User: The target is a phosphoesterase from Planctomycetota.

Target sequence: MPRDPMDEEVLVIPTSYFHELGYFQGFTNRVERYVPRIFSPEKTSFRARRLVEPDPSFKQIIPYAILAWRNGAGWEVFHYTRGSGQGESRLRRKRSIGIGGHIAREDAANGTDAFHHALLREINEEVIIGSPYILECVGLINDDQTEVGRVHLGVVYRLSLEEPVVTPREVDVVGHGFAPPQQLANNWTEFETWSQIALEGVFGVVPPGQADQRTA

Starting minibinder: MKELSVYLEIIFFDESVKFTLTFKEKMEEGKERVYTFEEEIPKEEVEEFKEFLRKLLRELSKEYNVSIYLKPLNEDGKYVEAPEFLNLKEEEER

Here is the predicted structure of the unmutated complex.
């Protein structure tokens, strides 16, 4: 029988441990404070998604890749619109600048670097990147203002592409391209919450005028 | 000598094998240079492709300290045994 995806074991840390390192809401660029400690073998574990999805006492660790290209004048950021495969209207489609997902137990099967295995797997499942790139951890995302955010902790990587050549693999991607972050900010409310946090935290842009902002 | 990690994902289909290679070179200040290459090879050509990989890894080993990470999967994405790919590392340790 096929295994239920909700029985997949994913990498988590206790929320209390995350708080001991220093609570934040939104984005932090203090990589050296958090990243070595959140991957401590004594604090991490693999748990079934069914058990941790409703349980905010754990944070599921999520690699979140942002693809960017610097053309000399400034950054351009890969963005895409995910269509629903199951009847979602265009009015409900969310735009995103990030690619991410869970770290599964299988990502740790043949090495010590489950995070990077998961990061590479998630990227390759979503897109074909047609150039070399520089991979750099640029920060973390925590969003306790949503039910989904309360059970996740994002580790944000910027991929600085030598050429802005990215082709989505999945048939449900209905629009994509590279654009300056300031241009993306003009459509702020169309983006998923983590992309909004990343636009501000990684690229320093904010929504134009009054907006429904997430704050700590 | 510079470090190079090579992630080799291998997906077995009925008539072909899909190889995804990701090369990661460590750089200063925690940065890594990455490139991903993929190729789907008919089963009857897999041994020739393995020899290409051995030659490529041998050439890279002249400049890099190469670490190889294998992830052999079936078409459902589940880990499988693939002992026929273990000897790629033997050529690297020469």
């Amino acid at each position: 029988m096929p295994r239920d995806p909700m029985d997949e074991e994913v990498l988590v840390i206790p929320t209390s441990y995350f708080h001991e390192l220093g609570y934040f809401q939104g984005f932090t660029n203090r990589v050296e404070r958090y990243v070595p400690r959140i991957f401590s073998p004594e604090k991490t574990s693999f748990r079934a998604r069914r058990l941790v999805e409703p349980d905010p006492s754990f944070k599921q660790i999520i690699p979140y890749a942002i693809l960017a290209w610097r053309n000399g004048a400034g950054w351009e950021v890969f963005h895409y619109t995910r269509g629903s495969g199951q009847g979602e209207s265009r009015l409900r489609r969310k735009r995103s600048i990030g690619i991410g997902g869970h770290i599964a137990r299988e990502d740790a099967a043949n090495g010590t670097d489950a995070f990077h295995h998961a990061l590479l797997r998630e990227i390759n499942e979503e897109v074909i990147i047609g150039s070399p790139y520089i991979l750099e951890c640029v920060g973390l995302i925590n969003d306790d203002q949503t039910e989904v955010g309360r059970v996740h902790l994002g580790v944000v990587y910027r991929l600085s592409l030598e050429e802005p050549v990215v082709t989505p693999r999945e048939v449900d991607v209905v629009g994509h391209g590279f654009a300056p972050p300031q241009q993306l900010a003009n459509n702020w409310t169309e983006f998923e919450t983590w992309s909004q946090i990343a636009l501000e935290g990684v690229f320093g842009v904010v929504p134009p005028g009054q907006a429904d902002q997430r704050t700590a | 000598m510079k470090e190079l990690s090579v992630y080799l994902e291998i997906i077995f289909f009925d008539e072909s094998v899909k190889f995804t290679l990701t090369f990661k070179e460590k750089m200063e200040e925690g940065k890594e240079r990455v490139y991903t290459f993929e190729e789907e090879i008919p089963k009857e050509e897999v041994e020739e492709f393995k020899e290409f990989l051995r030659k490529l890894l041998r050439e890279l080993s002249k400049e890099y300290n190469v670490s190889i990470y294998l992830k052999p999967l079936n078409e459902d994405g589940k880990y499988v045994e693939a002992p026929e790919f273990l000897n790629l590392k033997e050529e690297e340790e020469r």

Every structure and binding outcome here is a computed prediction, with nothing measured.

The first trial makes the binder substitutions T22Q and T36V. T22, on strand 2, rests against target L120, while T36, on strand 3, grazes target N124, I129 and Y133. What happens?

Expert: Predicted binding is much weaker. Q22 still meets L120, and V36 brushes only Y133. These small contact changes don't explain so large a drop. The starting design remains the parent sequence.

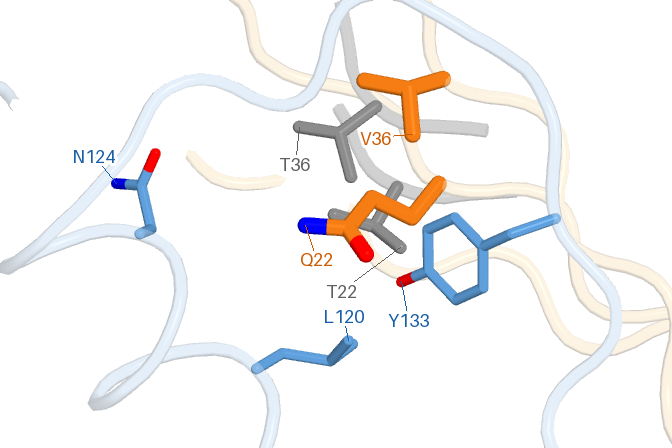
T22Q and T36V near target L120, N124 and Y133, with old side chains gray, new ones orange and target residues blue. The close-ups each come from a single predicted structure, whose polar contacts are dashed; the description keeps to bonds found in a majority of the models.

User: What about R33N with E38R? On strand 3, R33 lies against target I134 and forms a salt bridge with target E162, and E38 forms one with target R169.

Expert: The pair is expected to reduce affinity sharply. N33 only skims Y133 and I134, and R38 hydrogen-bonds to the backbone of target I129. Both salt bridges disappear, a plausible cause.

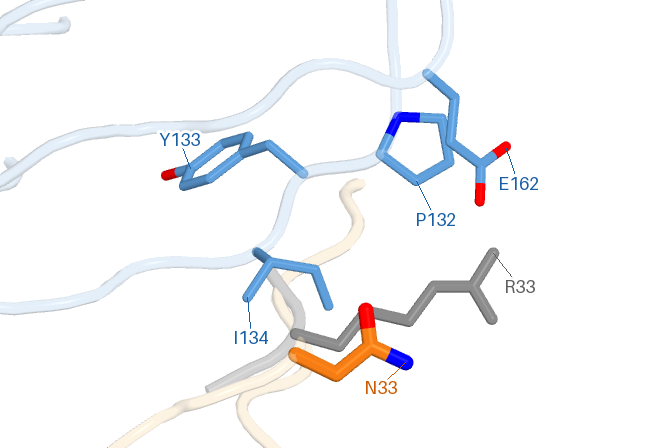
R33N beside target Y133, I134 and E162.

User: R33V also replaces that arginine, alongside Y69Q on strand 4, where the tyrosine has no lasting contact.

Expert: Predicted binding is essentially unchanged. V33 makes only glancing contacts, and Q69 meets target T112. The E162 bridge seems dispensable, unless Q69 compensates.

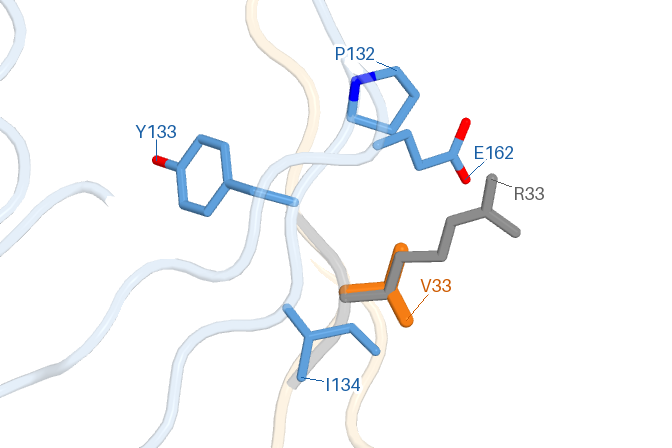
R33V beside target Y133, I134 and E162.

User: Next come M27F and G30F. M27 touches target I134, and G30, in a loop, grazes target L135.

Expert: Predicted binding is weaker. F27 keeps the I134 contact, while F30 reaches the target's V31, E32 and V35 and makes a backbone hydrogen bond with its C137. However, binder K31 loses I134 and R33 loses its salt bridge, so the added bulk may unsettle neighboring residues.

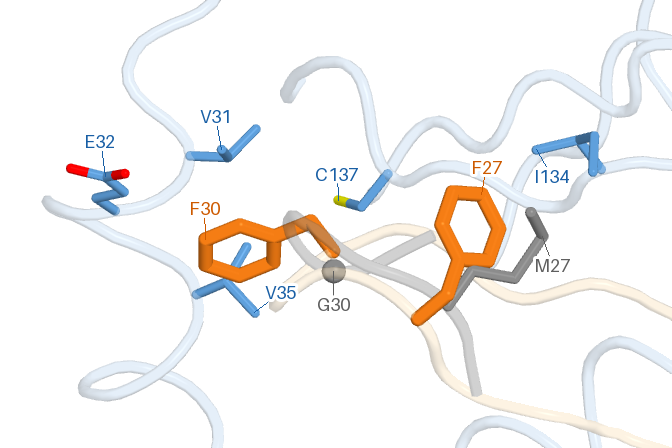
M27F and G30F with target V31, E32, V35, I134 and C137.

User: How do T22I and K78W fare? T22 sits against target L120, and the loop residue K78 has no regular partner.

Expert: They are predicted to be tolerated, without a gain. I22 touches L120 and N124, and W78 lies against target H117 and R121, hydrogen-bonding to the H117 backbone. More contacts need not mean stronger predicted binding.

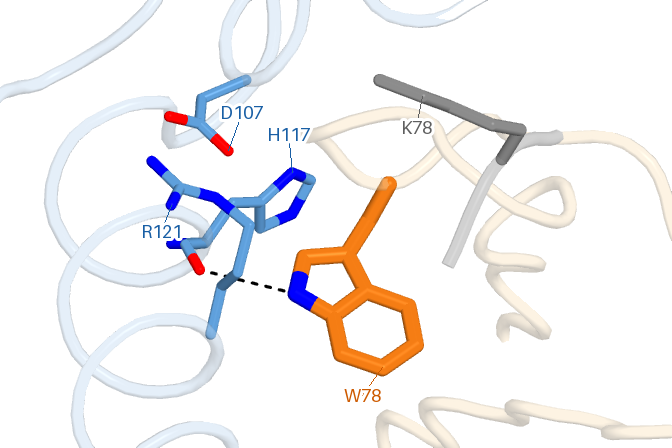
K78W near target D107, H117 and R121, with the old binder overlaid on the new pose.

User: And R33I with Y35T? R33 contacts target I134 and E162, while Y35 covers target S131 and P132.

Expert: Predicted binding is reduced. I33 barely reaches Y133 and I134, and T35 just brushes P132. Since the similar V33 is tolerated earlier, losing the aromatic ring against the proline is the likelier cause.

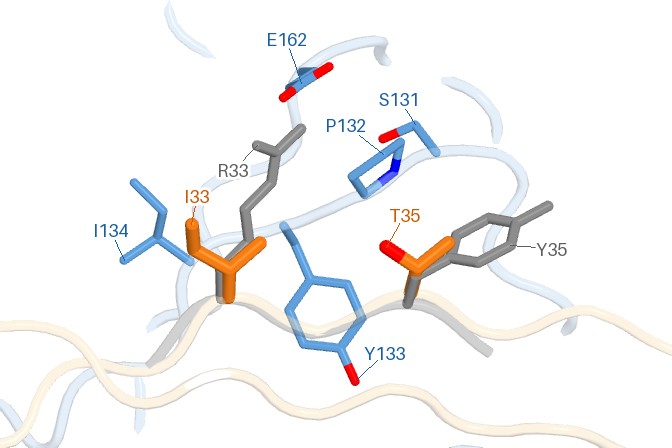
R33I and Y35T near target S131, P132, I134 and E162.

User: K18R and K24M both fall on strand 2. K18 is near the like-charged target R169, and K24 grazes target D113 and H116.

Expert: This combination is expected to enhance affinity, and it becomes the parent sequence. R18 remains near R169, while M24 settles against target H116 and L120. A flexible, nonpolar methionine probably suits that patch better than lysine, though neither substitution is tested alone.

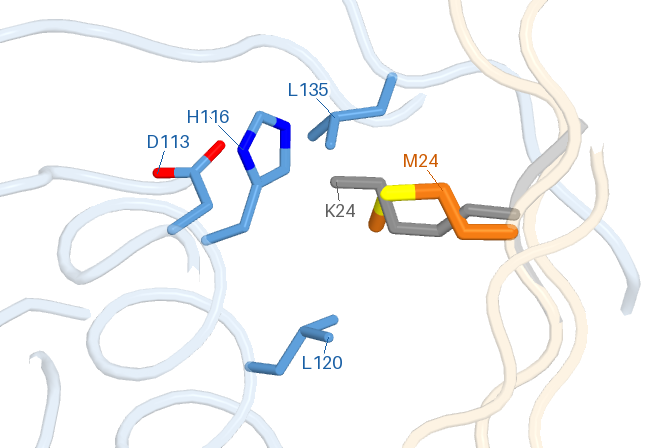
K24M with target D113, H116, L120 and L135.

User: What do R18Y and V34T do? R18 neighbors target R169. V34 forms a backbone hydrogen bond with target Y133 and nestles against Y133 and L135.

Expert: They are predicted to be damaging. Y18 hardly reaches R169, and T34 retains Y133 but loses L135. A hydroxyl may be unwelcome on this hydrophobic surface, or the loss of R18 may matter.

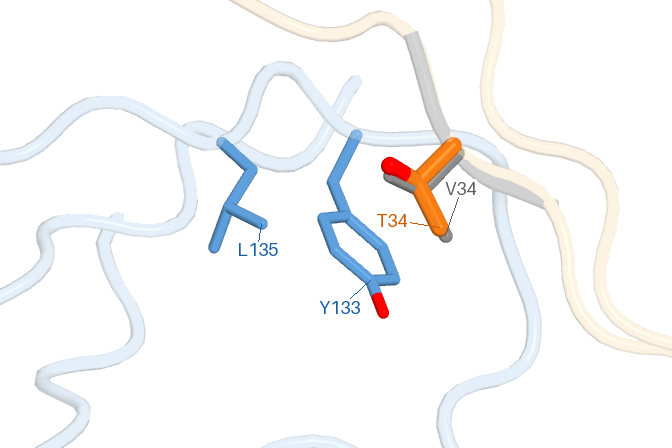
V34T beside target Y133 and L135.

User: Consider Y69V and L86F. In this parent sequence Y69 touches target T112, and L86, on helix 2, has no stable contact.

Expert: Predicted binding stays about level. V69 meets target H117 instead, and F86 gains no partner. Position 69 apparently can do without a ring.

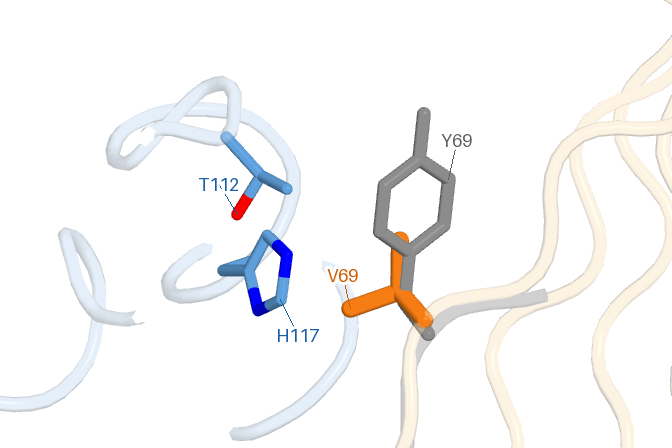
Y69V near target T112 and H117.

User: How about R18E and V34I? Again, R18 is near target R169, and V34 lies against target Y133 and L135.

Expert: Predicted binding is weaker. I34 keeps both partners and adds target L120, but E18 forms no salt bridge with R169, and binder K71 loses its own with target D107. Removing an apparent repulsion does not guarantee a new attraction.

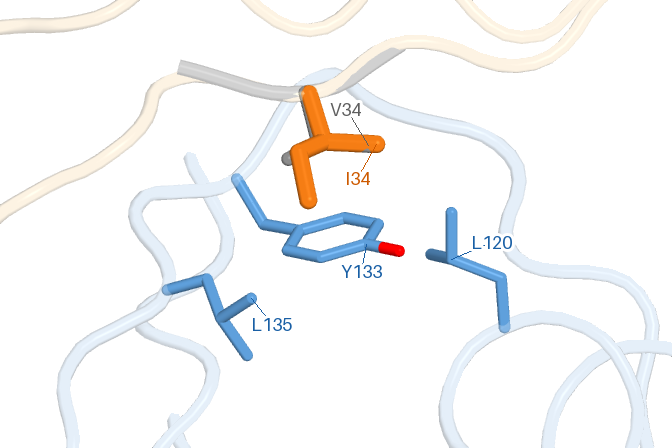
V34I among target L120, Y133 and L135.

User: The next trial pairs T20S with E38Q. T20 grazes target N124, and E38 is salt-bridged to target R169.

Expert: Expect reduced affinity. S20 has no lasting contact, and Q38 scarcely meets R169. Glutamine has roughly glutamate's shape without its charge, which points to the lost salt bridge.

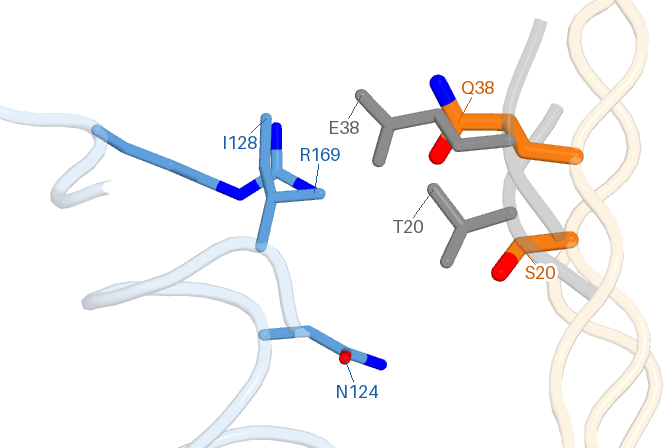
T20S and E38Q near target N124, I128 and R169.

User: What if V34I comes with E32S? V34 contacts target Y133 and L135, while E32 hydrogen-bonds to target H116 and, backbone to backbone, to L135.

Expert: Predicted binding is about the same. S32 loses H116, but both backbone bonds survive, and I34 keeps valine's partners. Isoleucine seems acceptable here, casting suspicion on R18E in the earlier pairing.

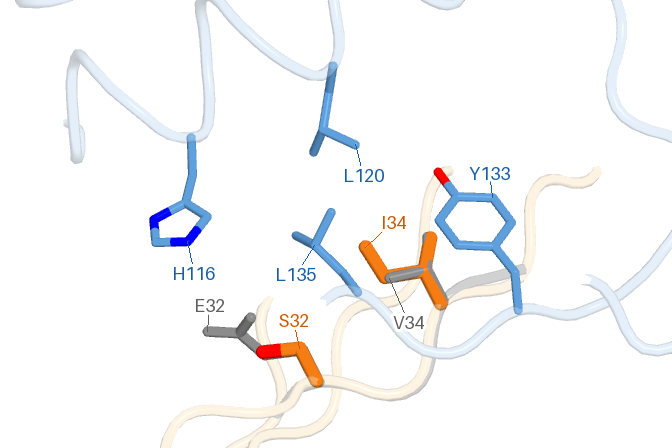
E32S and V34I with target H116, L120, Y133 and L135.

User: And K55E with N74D? Neither K55, on helix 1, nor N74, in a loop, consistently touches the target.

Expert: Both together are predicted to be tolerated, with no real change. The new acids make no steady contacts either, so their charge probably matters little.

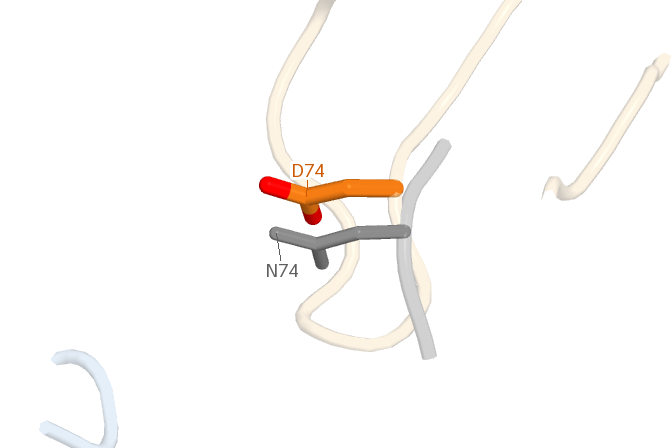
N74D, with no target residue close enough to draw.

User: Now take Y7V and E32R. Y7, on strand 1, rests on target H117 and L120, and E32 bonds to target H116 and the L135 backbone.

Expert: Predicted binding is improved, making this the new parent sequence. V7 keeps both contacts. R32 preserves both bonds, lies along H116 and adds a salt bridge with target D113, an acid that plausibly prefers arginine to glutamate. Binder E9 also gains target N124, perhaps because valine leaves more room, so either substitution could contribute.

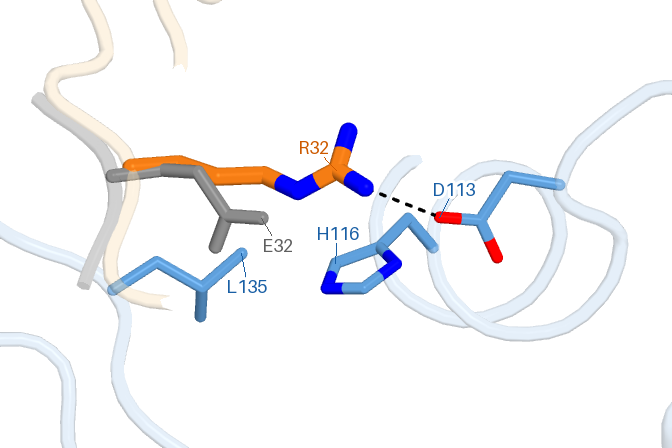
E32R with target D113, H116 and L135.

User: What follows from E38Q and L73E? E38 pairs with target R169, and L73, on strand 4, leans on target R121.

Expert: They are predicted to be severely damaging. Neither new residue holds a contact, the binder shifts, and its V7 and E9 lose target L120 and N124, respectively. The two original residues may help hold the binder in position.

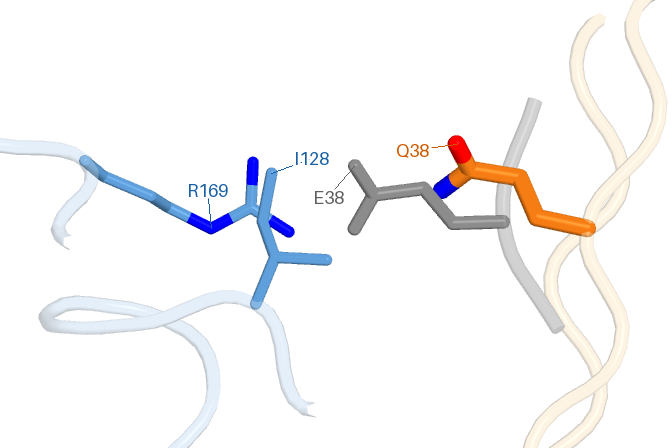
E38Q near target I128 and R169.

User: How about K71R and Y79D? K71 hydrogen-bonds to target H117 and the D107 backbone. Y79, in a loop, touches target E106, D107 and R121 and hydrogen-bonds to D107.

Expert: Predicted binding is effectively unchanged. R71 forms a salt bridge with D107 but approaches the positive R121, while D79 retains only the like-charged E106. Binder T22 and Y69 gain hydrogen bonds, so gains and losses may cancel.

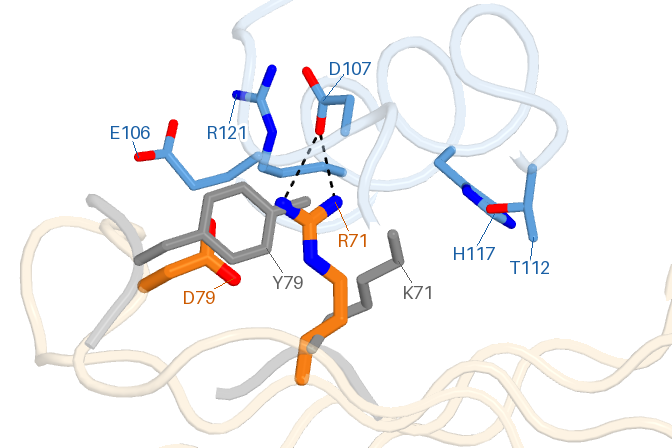
K71R and Y79D with target E106, D107, H117 and R121.

User: What of R33P and T36I? R33 lies against target I134, and T36 grazes target N124.

Expert: Predicted binding is far weaker, and no reliable bound arrangement emerges, so new contacts cannot be assigned. Proline could distort strand 3 between residues 32 and 34, whose backbones bond to the target. T36 may matter too, since both trials replacing it fare very poorly.

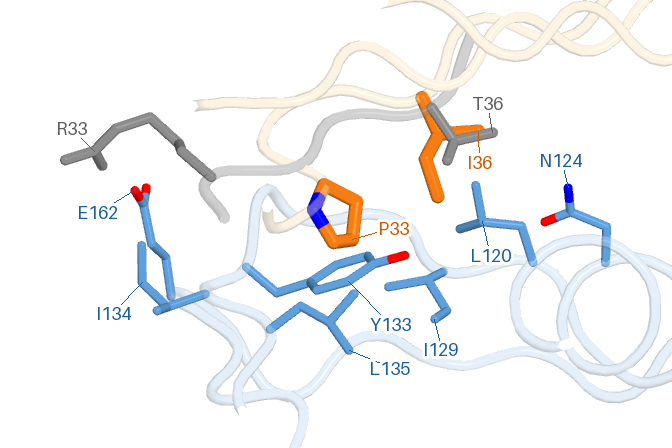
R33P and T36I overlaid on the parent sequence's pose, near target N124, Y133, I134 and L135.

User: And E38R with Y69Q? E38 is paired with target R169, and Y69 now touches target T112 and H117.

Expert: Predicted binding is greatly reduced. R38 puts a positive charge beside R169, Q69 hydrogen-bonds to target N110, and the binder shifts. The charge reversal is the likelier cause, as Y69Q is tolerated earlier and every trial replacing E38 weakens predicted binding.

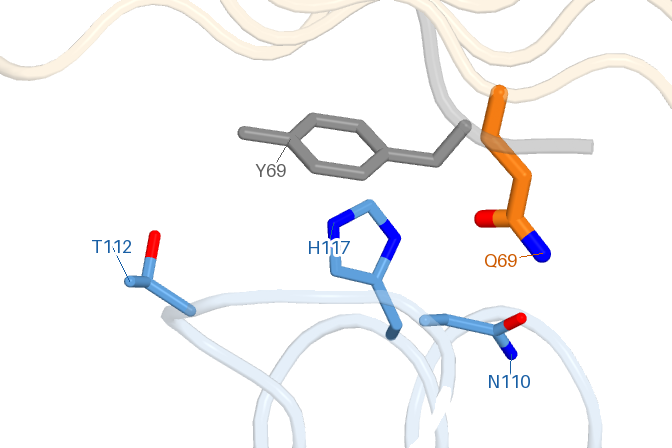
Y69Q near target N110, T112 and H117.

User: Which design is best overall, and what does this target want?

Expert: The best carries Y7V, K18R, K24M and E32R, and its predicted binding is much stronger than the starting design's, with a confidently modelled interface.

Final sequence: MKELSVVLEIIFFDESVRFTLTFMEKMEEGKRRVYTFEEEIPKEEVEEFKEFLRKLLRELSKEYNVSIYLKPLNEDGKYVEAPEFLNLKEEEER

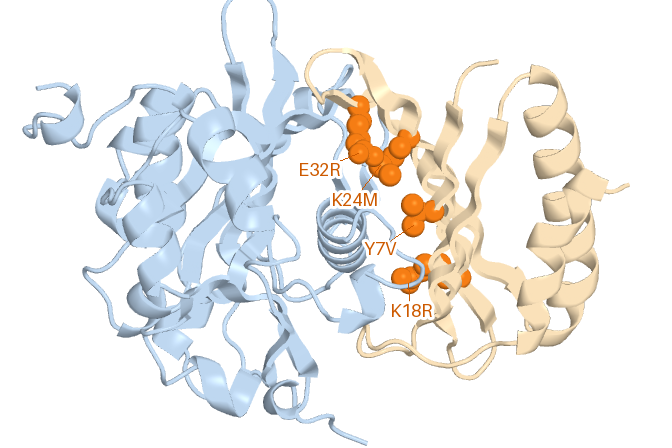
The final complex, with the target pale blue, the binder pale orange and side chains that differ from the start as orange spheres.

The predictions favor an intact strand 3, with binder positions 32 and 34 bonded to the backbone of target L135 and Y133. Along it, they favor arginine at 32 for target D113 and H116, valine or isoleucine at 34, tyrosine at 35 against target P132, and glutamate at 38 for target R169. Nonpolar V7 and M24 suit the surface around target L120, and L73 is worth keeping against target R121. Binder R18 and T36 also seem best retained, although their contacts don't show why, whereas positions 69, 71, 78 and 79 allow some variation.

Because the substitutions come in pairs, individual roles remain inferences. With that caution, the predictions argue against a neutral or positive residue at 38, proline within strand 3, a polar side chain at 34, an acid at 73, and paired aromatic bulk at 27 and 30.